User: The target is the Tat pathway signal sequence domain protein from Alphaproteobacteria.

Target sequence: MLTRLSPYSPLSFALALFASATSSQAQDAAADVMLELNRVDQIDTACRLTFMARNGLAEDIGSFALETVLIDAEGRVAQLTVFDFGALPAGTPRVRQFDLAELRCDTLGRVLINGVAECAGPVDCAERLRFETRTELELIG

Starting nanobody: QVQLVESGGGLVQPGRSLRLSCAASGYISSINSMAWYRQAPGKQRELVASILSSGGTVYADSVKGRFTISRDNGKNTVYLQMNSLKPEDTAVYYCNVKASGYWGQGTQVTVSS

Modelled complex:
């Protein structure tokens, strides 16, 4: 190994470093619970948030609920609430909509997942959360 | 529109019990979380207890062991059983449907001798 890297130039050494880098965190894409903020719609005086949740774990989650903070475009906390997703069967996505009363969607900047209110499944499901957004609002946790 | 109506408040002596009820009318998603909050004079509104659609519960530390939240999903009703009441439990108690942000008008609980 080292003799081939030494005779063949820095490129051979760089390839070995590449292999080492790829064996780390990026290749251990463990099963996760994906939460995607899919749509944001103004419905009369309410702001509707549409989420897609995918349980990528091997076991069903019997109840999934998240403590959630809505943060306005100026960085202030607008609302602290709980989004209850119900059960998340393994491998099957679920779509949940939450209508936030008396709220203009265009005043929001971020949706912060502040904590896990319930995850009735694998002991580490809270640590397996991944967040995505297809909207102008950031979804962070 | 959803309307929430709290009831069961009143004036009671320390150590006694009260049972609060909150009835929701109008459309609510079949999956929802409901909660009780309270606000004492001059204080910010604080969470007392919440209950998930699963039946899972969360309590403020100050009420654990004394208060019990429960729900009747068939009637869209949530309850708060308050035992061993203390003067510091004096507040207006509000019912809330968590994600949707609907609030009731509140029911006064006063604990004093």
């Amino acid at each position: 190994m080292l003799t081939r890297l030494s005779p063949y130039s820095p490129l051979s050494f760089a390839l070995a470093l590449f292999a080492s880098a790829t064996s780390s965190q990026a290749q251990d894409a463990a099963a996760d619970v994906m939460l995607e903020l899919n749509r944001v719609d103004q419905i009369d005086t309410a702001c509707r948030l549409t989420f897609m949740a995918r349980n990528g774990l091997a076991e069903d989650i019997g109840s999934f609920a998240l403590e959630t903070v809505l943060i306005d475009a100026e960085g202030r906390v607008a609302q602290l609430t709980v989004f209850d997703f119900g059960a998340l069967p393994a491998g099957t996505p679920r779509v949940r909509q939450f209508d936030l009363a008396e709220l203009r969607c265009d005043t929001l900047g971020r949706v912060l997942i502040n904590g896990v209110a319930e995850c009735a499944g694998p002991v580490d499901c809270a640590e397996r959360l991944r967040f995505e957004t297809r909207t102008e609002l950031e979804l962070i946790g | 529109q959803v309307q929430l109506v709290e009831s069961g408040g009143g004036l009671v002596q320390p150590g006694r019990s009260l049972r609060l009820s909150c009835a929701a009318s109008g459309y609510i998603s079949s999956i929802n979380s409901m909660a009780w909050y309270r606000q004492a004079p001059g204080k910010q509104r604080e969470l007392v207890a919440s209950i998930l659609s699963s039946g899972g519960t969360v309590y403020a530390d100050s009420v654990k062991g004394r208060f019990t939240i429960s729900r009747d999903n068939g009637k869209n009703t949530v309850y708060l059983q308050m035992n061993s009441l203390k003067p510091e439990d004096t507040a207006v108690y509000y019912c809330n449907v968590k994600a949707s942000g609907y609030w009731g008008q509140g029911t006064q609980v006063t604990v004093s001798s």

Expert: Every structure and binding outcome here comes from prediction, not measurement.

User: Does Ser33Lys in the binder do anything to binding at all?

Expert: Yes, it is predicted to weaken it. Neither the starting design nor this CDR1 variant settles into a reliable pose, so no contacts explain the drop. The start remains the working design.

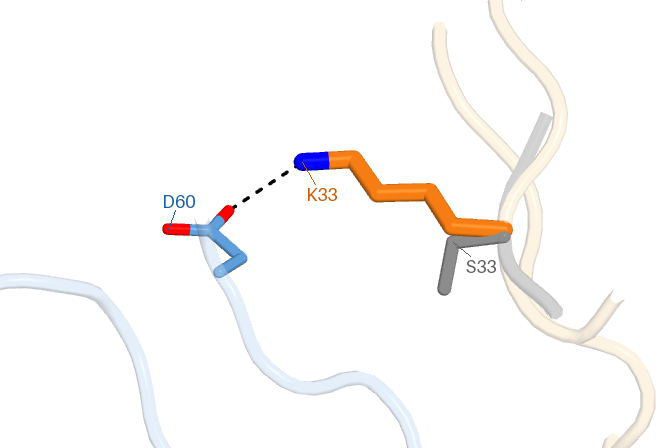
Ser33Lys near target Asp60, with the old binder overlaid on the new pose, the old side chain gray, the new one orange and the target blue. In every panel, a dashed line is a polar contact in that particular model; only those that persist from model to model count as bonds in the text.

User: Where does the Lys98Arg variant stand relative to the working design?

Expert: Far ahead in predicted binding, and it becomes the working design. The binder now takes a defined pose, in which Arg98 in CDR3 rests against target Val82 and hydrogen-bonds through its backbone to target Thr81. Lysine and arginine are both positive, so the gain presumably reflects side-chain shape or loop conformation more than charge.

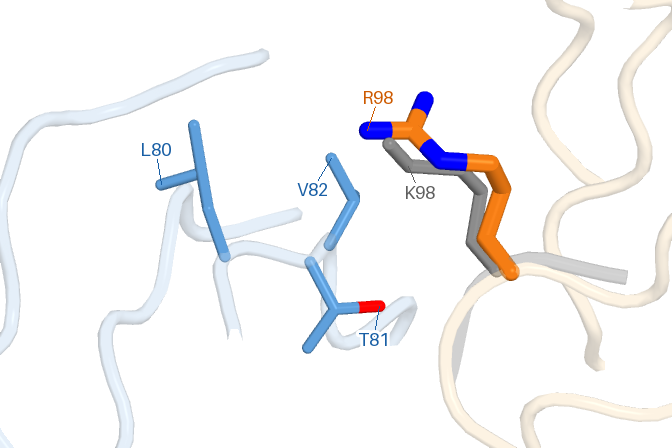
Lys98Arg with target Leu80, Thr81 and Val82.

User: Does the Ser54Gly variant hold on to the target more tightly?

Expert: Seemingly not; its predicted grip loosens sharply. Ser54 in CDR2 hydrogen-bonds to target Ser63 and Glu118, and with glycine the binder has no dependable placement. Glycine removes the hydroxyl and makes the backbone more flexible, either of which could unsettle this loop.

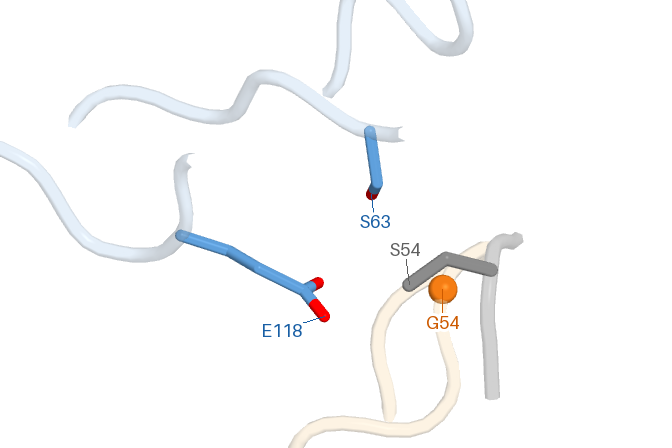
Ser54Gly with target Ser63 and Glu118.

User: Does Ser33Asn make the binder bind the target better?

Expert: No, it is predicted to bind worse. Ser33 only grazes target Val82 and Asp84, while asparagine adds a hydrogen bond to the Val82 backbone. Elsewhere, though, binder Ser54 loses its bond to target Ser63, binder Arg98 stops packing against Val82, and binder Ala99 loses its backbone bond to target Thr81. The larger side chain seems to gain its bond at the expense of the surrounding fit.

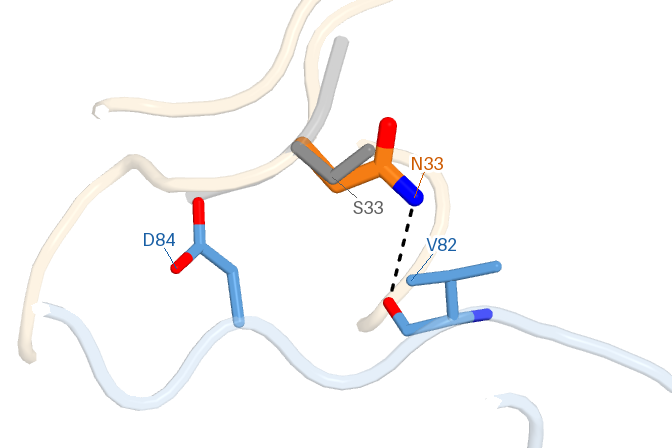
Ser33Asn with target Val82 and Asp84.

User: Ser54Tyr, Arg98Gln, Ala99Gly and Ser100Tyr together: keep or toss?

Expert: Toss; predicted binding worsens greatly, and no clear pose remains. Beyond Ser54's hydrogen bonds, these swaps touch a closely engaged stretch of CDR3. In the working design, Arg98 and Ala99 bond to target Thr81, while Ser100 bonds to the backbone of target Asp99 and Ala101. Losing Ser54 is already costly in Ser54Gly and may contribute here, but the four effects cannot be separated.

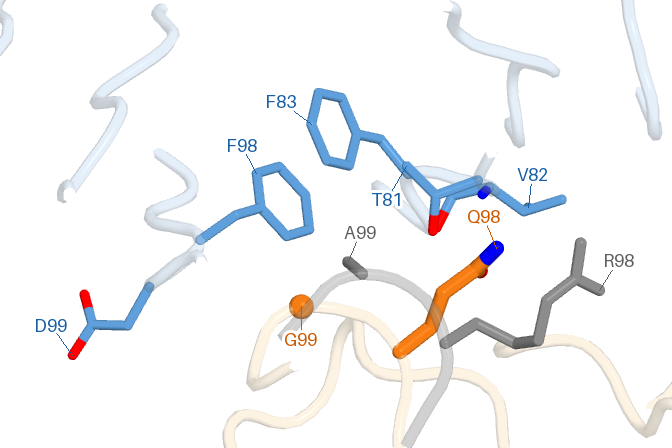
Arg98Gln and Ala99Gly overlaid on the earlier pose, with target Thr81, Val82, Phe83 and Phe98.

User: Do Ile31Lys, Asn32Arg, Leu52Gln and Ser100Arg together affect binding?

Expert: Yes, they weaken it severely in the prediction, leaving the pose uncertain. Beforehand, Ile31 in CDR1 lies against target Asp84, Phe85 and Arg96, and Leu52 in CDR2 against target Ala65, Asp84 and Glu118. Binder Asn32 just brushes Asp84, and Ser100 holds the target backbone. Added positive charge might seem suited to these acidic neighbors, but it apparently cannot make up for the packing given away.

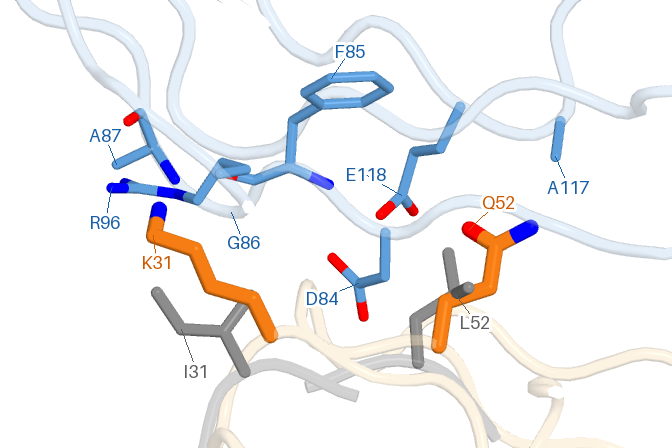
Leu52Gln and Ile31Lys overlaid on the earlier pose, with target Asp84, Phe85, Arg96 and Glu118.

User: How does a variant with Ile31Leu, Ser33Gln, Leu52Tyr and Ser54Glu compare with the working design?

Expert: It falls far behind in predicted binding, with no trustworthy pose. Glutamate replaces a serine that bonds to target Glu118, so charge repulsion is plausible. The other swaps reshape or enlarge three side chains around target Asp84 and could crowd it. No single swap can be blamed.

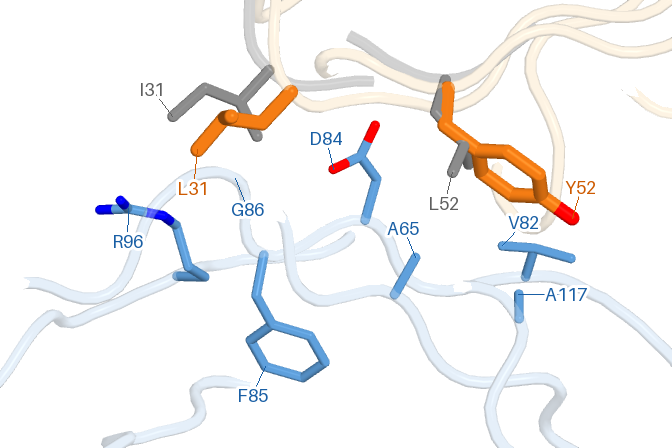
Leu52Tyr and Ile31Leu overlaid on the earlier pose, with target Ala65, Asp84, Phe85 and Arg96.

User: Does the Ala99Ile variant grip the target more tightly?

Expert: Seemingly not; its modelled hold loosens. Binder Ala99 nestles against target Phe83 and Phe98 while its backbone bonds to target Thr81. A larger hydrophobic group might look attractive beside two aromatic rings, yet isoleucine leaves the pose unresolved. There is probably too little room for a branched side chain where the backbone approaches so closely.

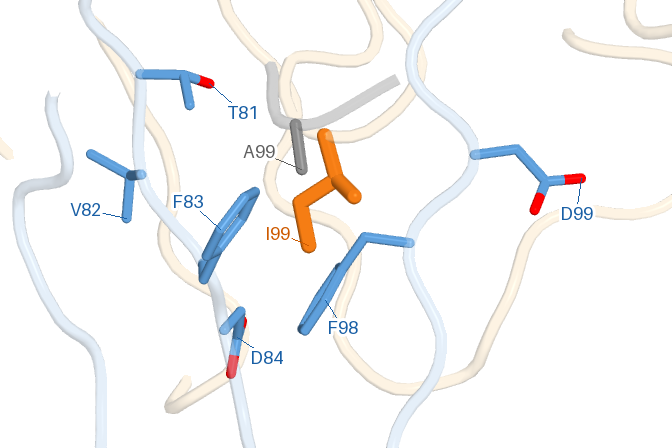
Ala99Ile overlaid on the earlier pose, with target Thr81, Phe83 and Phe98.

User: Do Ile31Val, Ser33Leu, Gly56Ser and Arg98Gly improve binding?

Expert: No, computed binding is much worse, and the binder cannot be placed reliably. Two swaps trim residues that pack on the target, Ile31 around target Phe85 and Arg98 at target Val82. The others enlarge residues that make only glancing contact, Ser33 near target Asp84 and Gly56 in CDR2 near target Glu118. The contacts do not reveal which matters most.

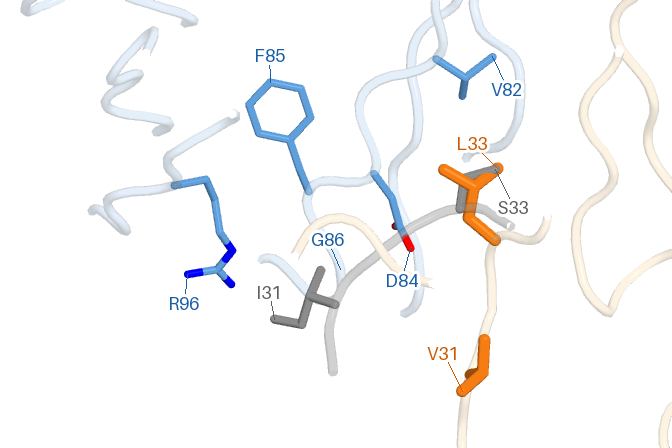
Ser33Leu and Ile31Val with target Val82, Asp84, Phe85 and Arg96.

User: Ser30Arg, Ile31Phe, Ser53Tyr and Ser100Gly: keep or toss, binding-wise?

Expert: Toss; expected binding drops steeply, and no settled pose emerges. Binder Ser30 has no lasting contact to lose, but Ser53 in CDR2 hydrogen-bonds to target Asp84 through both backbone and side chain. Tyrosine carries its hydroxyl much farther out and probably cannot reproduce that arrangement. Disturbing Ile31's packing or Ser100's bonds could also contribute.

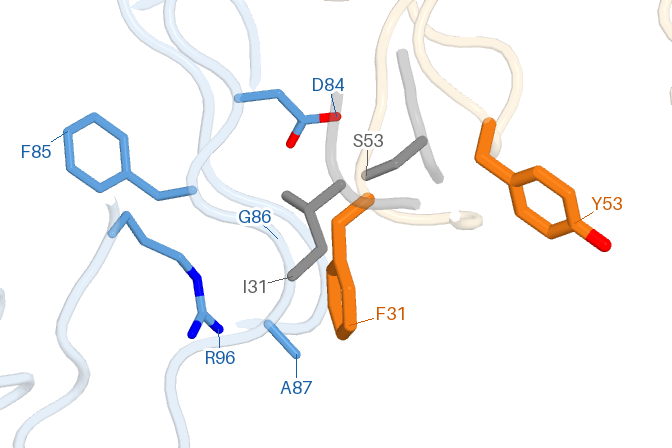
Ile31Phe and Ser53Tyr with target Asp84, Phe85, Gly86 and Arg96.

User: Does combining Ile31Tyr, Leu52Gln, Ser100Ala and Tyr102His do anything to binding?

Expert: Yes, it is predicted to weaken it greatly. The swaps replace both aliphatic side chains flanking target Asp84, remove the Ser100 hydroxyl that bonds to the backbone of target Asp99, and shrink the CDR3 ring resting on target Ala101. Several losses may add up, though there is no credible new pose to show this.

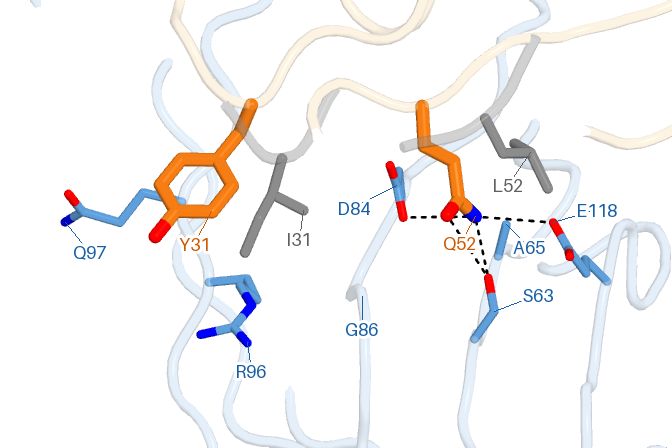
Leu52Gln and Ile31Tyr with target Ala65, Asp84, Arg96 and Glu118.

User: Where does Ile31Arg alone stand against the working design?

Expert: Far behind in predicted binding, with the pose left in doubt. Isoleucine fits against target Asp84, Phe85 and Arg96. Arginine could in principle pair with Asp84, but it also brings a long, positive side chain toward Arg96. In this pose, the patch seems to prefer a compact nonpolar partner.

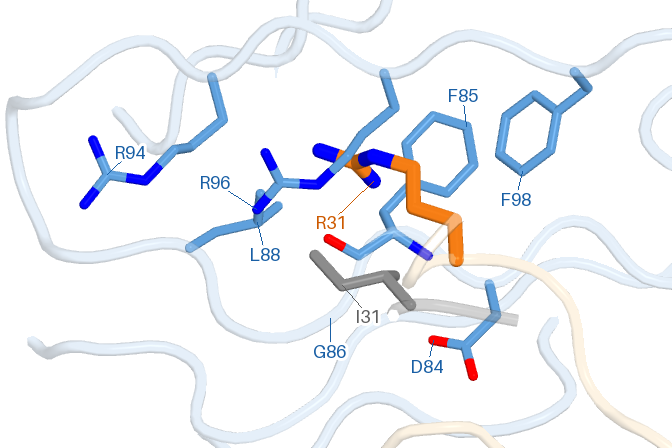
Ile31Arg overlaid on the earlier pose, with target Asp84, Phe85 and Arg96.

User: Does a variant with Ile31Tyr, Leu52Tyr, Ser100Met and Gly101Ile hold on more tightly?

Expert: Seemingly not; its predicted grip is far looser, and its placement is unclear. Every swap adds bulk: at Ile31 and Leu52 beside target Asp84, at Ser100 along the target backbone, and at binder Gly101, which skims target Ala101. Crowding is a reasonable guess, but it cannot be pinned on one position. The working design still carries only Lys98Arg.

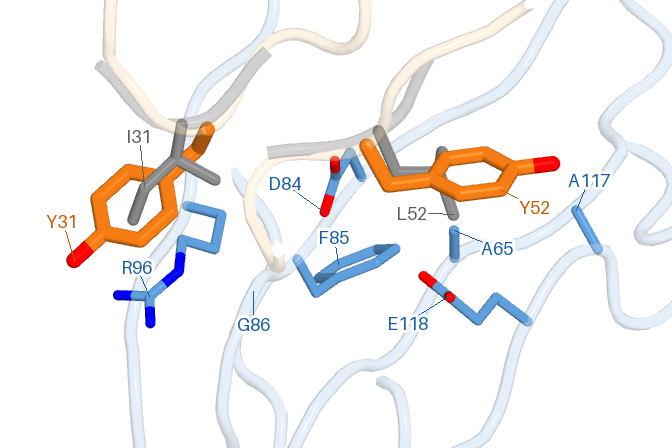
Leu52Tyr and Ile31Tyr with target Ala65, Asp84, Phe85 and Glu118.

User: Does Arg98Asn make the binder bind better?

Expert: Yes, predicted binding goes up by a large margin, and this becomes the working design. Where arginine contacts target Thr81 and Val82, asparagine hydrogen-bonds to the backbone of target Asp84 and sits against that residue and target Phe98.

The pose shifts too. Binder Ser33 now packs against Asp84, and two framework residues join in, Tyr37 bonding to target Thr81 and Leu47 meeting target Leu80. The bonds from binder Ser54, Ala99 and Ser100 to target Ser63, Thr81 and Asp99, respectively, are lost. The shorter, neutral side chain may allow a seating that more than repays those losses.

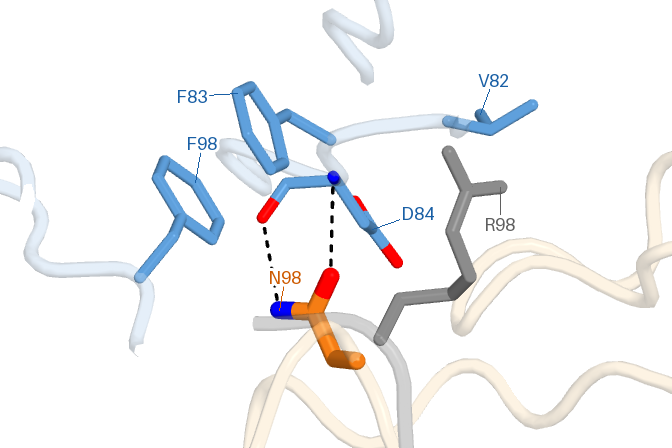
Arg98Asn with target Val82, Phe83, Asp84 and Phe98, the old binder overlaid on the new pose.

User: Val58Trp, Asn98Gly, Ala99Gly and Gly101Leu: keep or toss?

Expert: Keep; predicted binding improves, making this the working design. Val58 in CDR2 hardly reaches the target, whereas tryptophan spreads over target Glu67, Leu80 and Val82 and hydrogen-bonds to Glu67. Its broad ring and NH group plausibly suit this partly nonpolar, partly acidic patch. In CDR3, Leu101 packs against target Ala46, Asp99 and Ala101, replacing glycine's backbone bond to Asp99.

There are losses as well. Binder Gly98 makes no steady contact, and Gly99 keeps a backbone bond to target Asp99 but gives up the packing on target Phe83 and Phe98. Binder Ile31 leaves target Asp84, Phe85 and Gly86, while Leu52 gains packing on Asp84. The new large side chains may drive the improvement, but no variant isolates them.

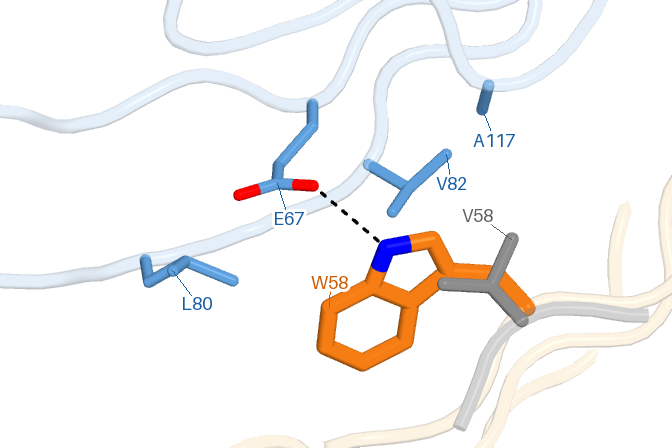
Val58Trp with target Glu67, Leu80, Val82 and Ala117.

User: Which design is best overall?

Expert: The one that differs from the start by Val58Trp, Lys98Gly, Ala99Gly and Gly101Leu. Its interface is modelled with confidence, and its predicted binding is far better than the start's.

Final sequence: QVQLVESGGGLVQPGRSLRLSCAASGYISSINSMAWYRQAPGKQRELVASILSSGGTWYADSVKGRFTISRDNGKNTVYLQMNSLKPEDTAVYYCNVGGSLYWGQGTQVTVSS

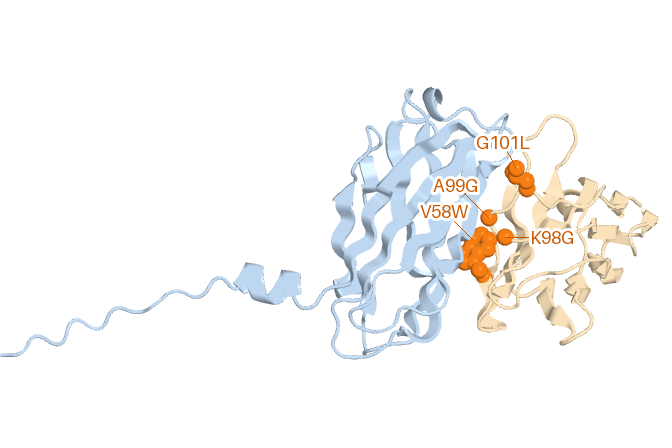
The whole final complex, with the target pale blue, the binder pale orange and side chains that differ from the start as orange spheres.

User: What does this target want from a binder?

Expert: The predictions favor a binder that covers the target's strands with both loops and framework. In CDR2, that means small hydroxyl side chains at 53 and 54 for target Asp84 and Glu118, leucine at 52 packing between them, and tryptophan at 58 over target Glu67, Leu80 and Val82. Framework Tyr37 offers a hydrogen bond to target Thr81, and Leu47 a nonpolar surface for Thr81 and Val82.

In CDR3, they favor a small residue at 99 whose backbone pairs with target Asp99, alongside leucine at 101. At binder position 98, asparagine beats arginine, which beats lysine. Glycine at 98 or 99 appears in both losing variants and the best design, so its value may depend on its neighbors.

The predictions argue against enlarging binder Ser33, removing the hydroxyl at 54, or placing isoleucine at 99 or arginine at 31, although those swaps all precede the shift in pose. Acidic target residues alone are a poor reason to add positive charge, since every variant that gains it is predicted to bind worse.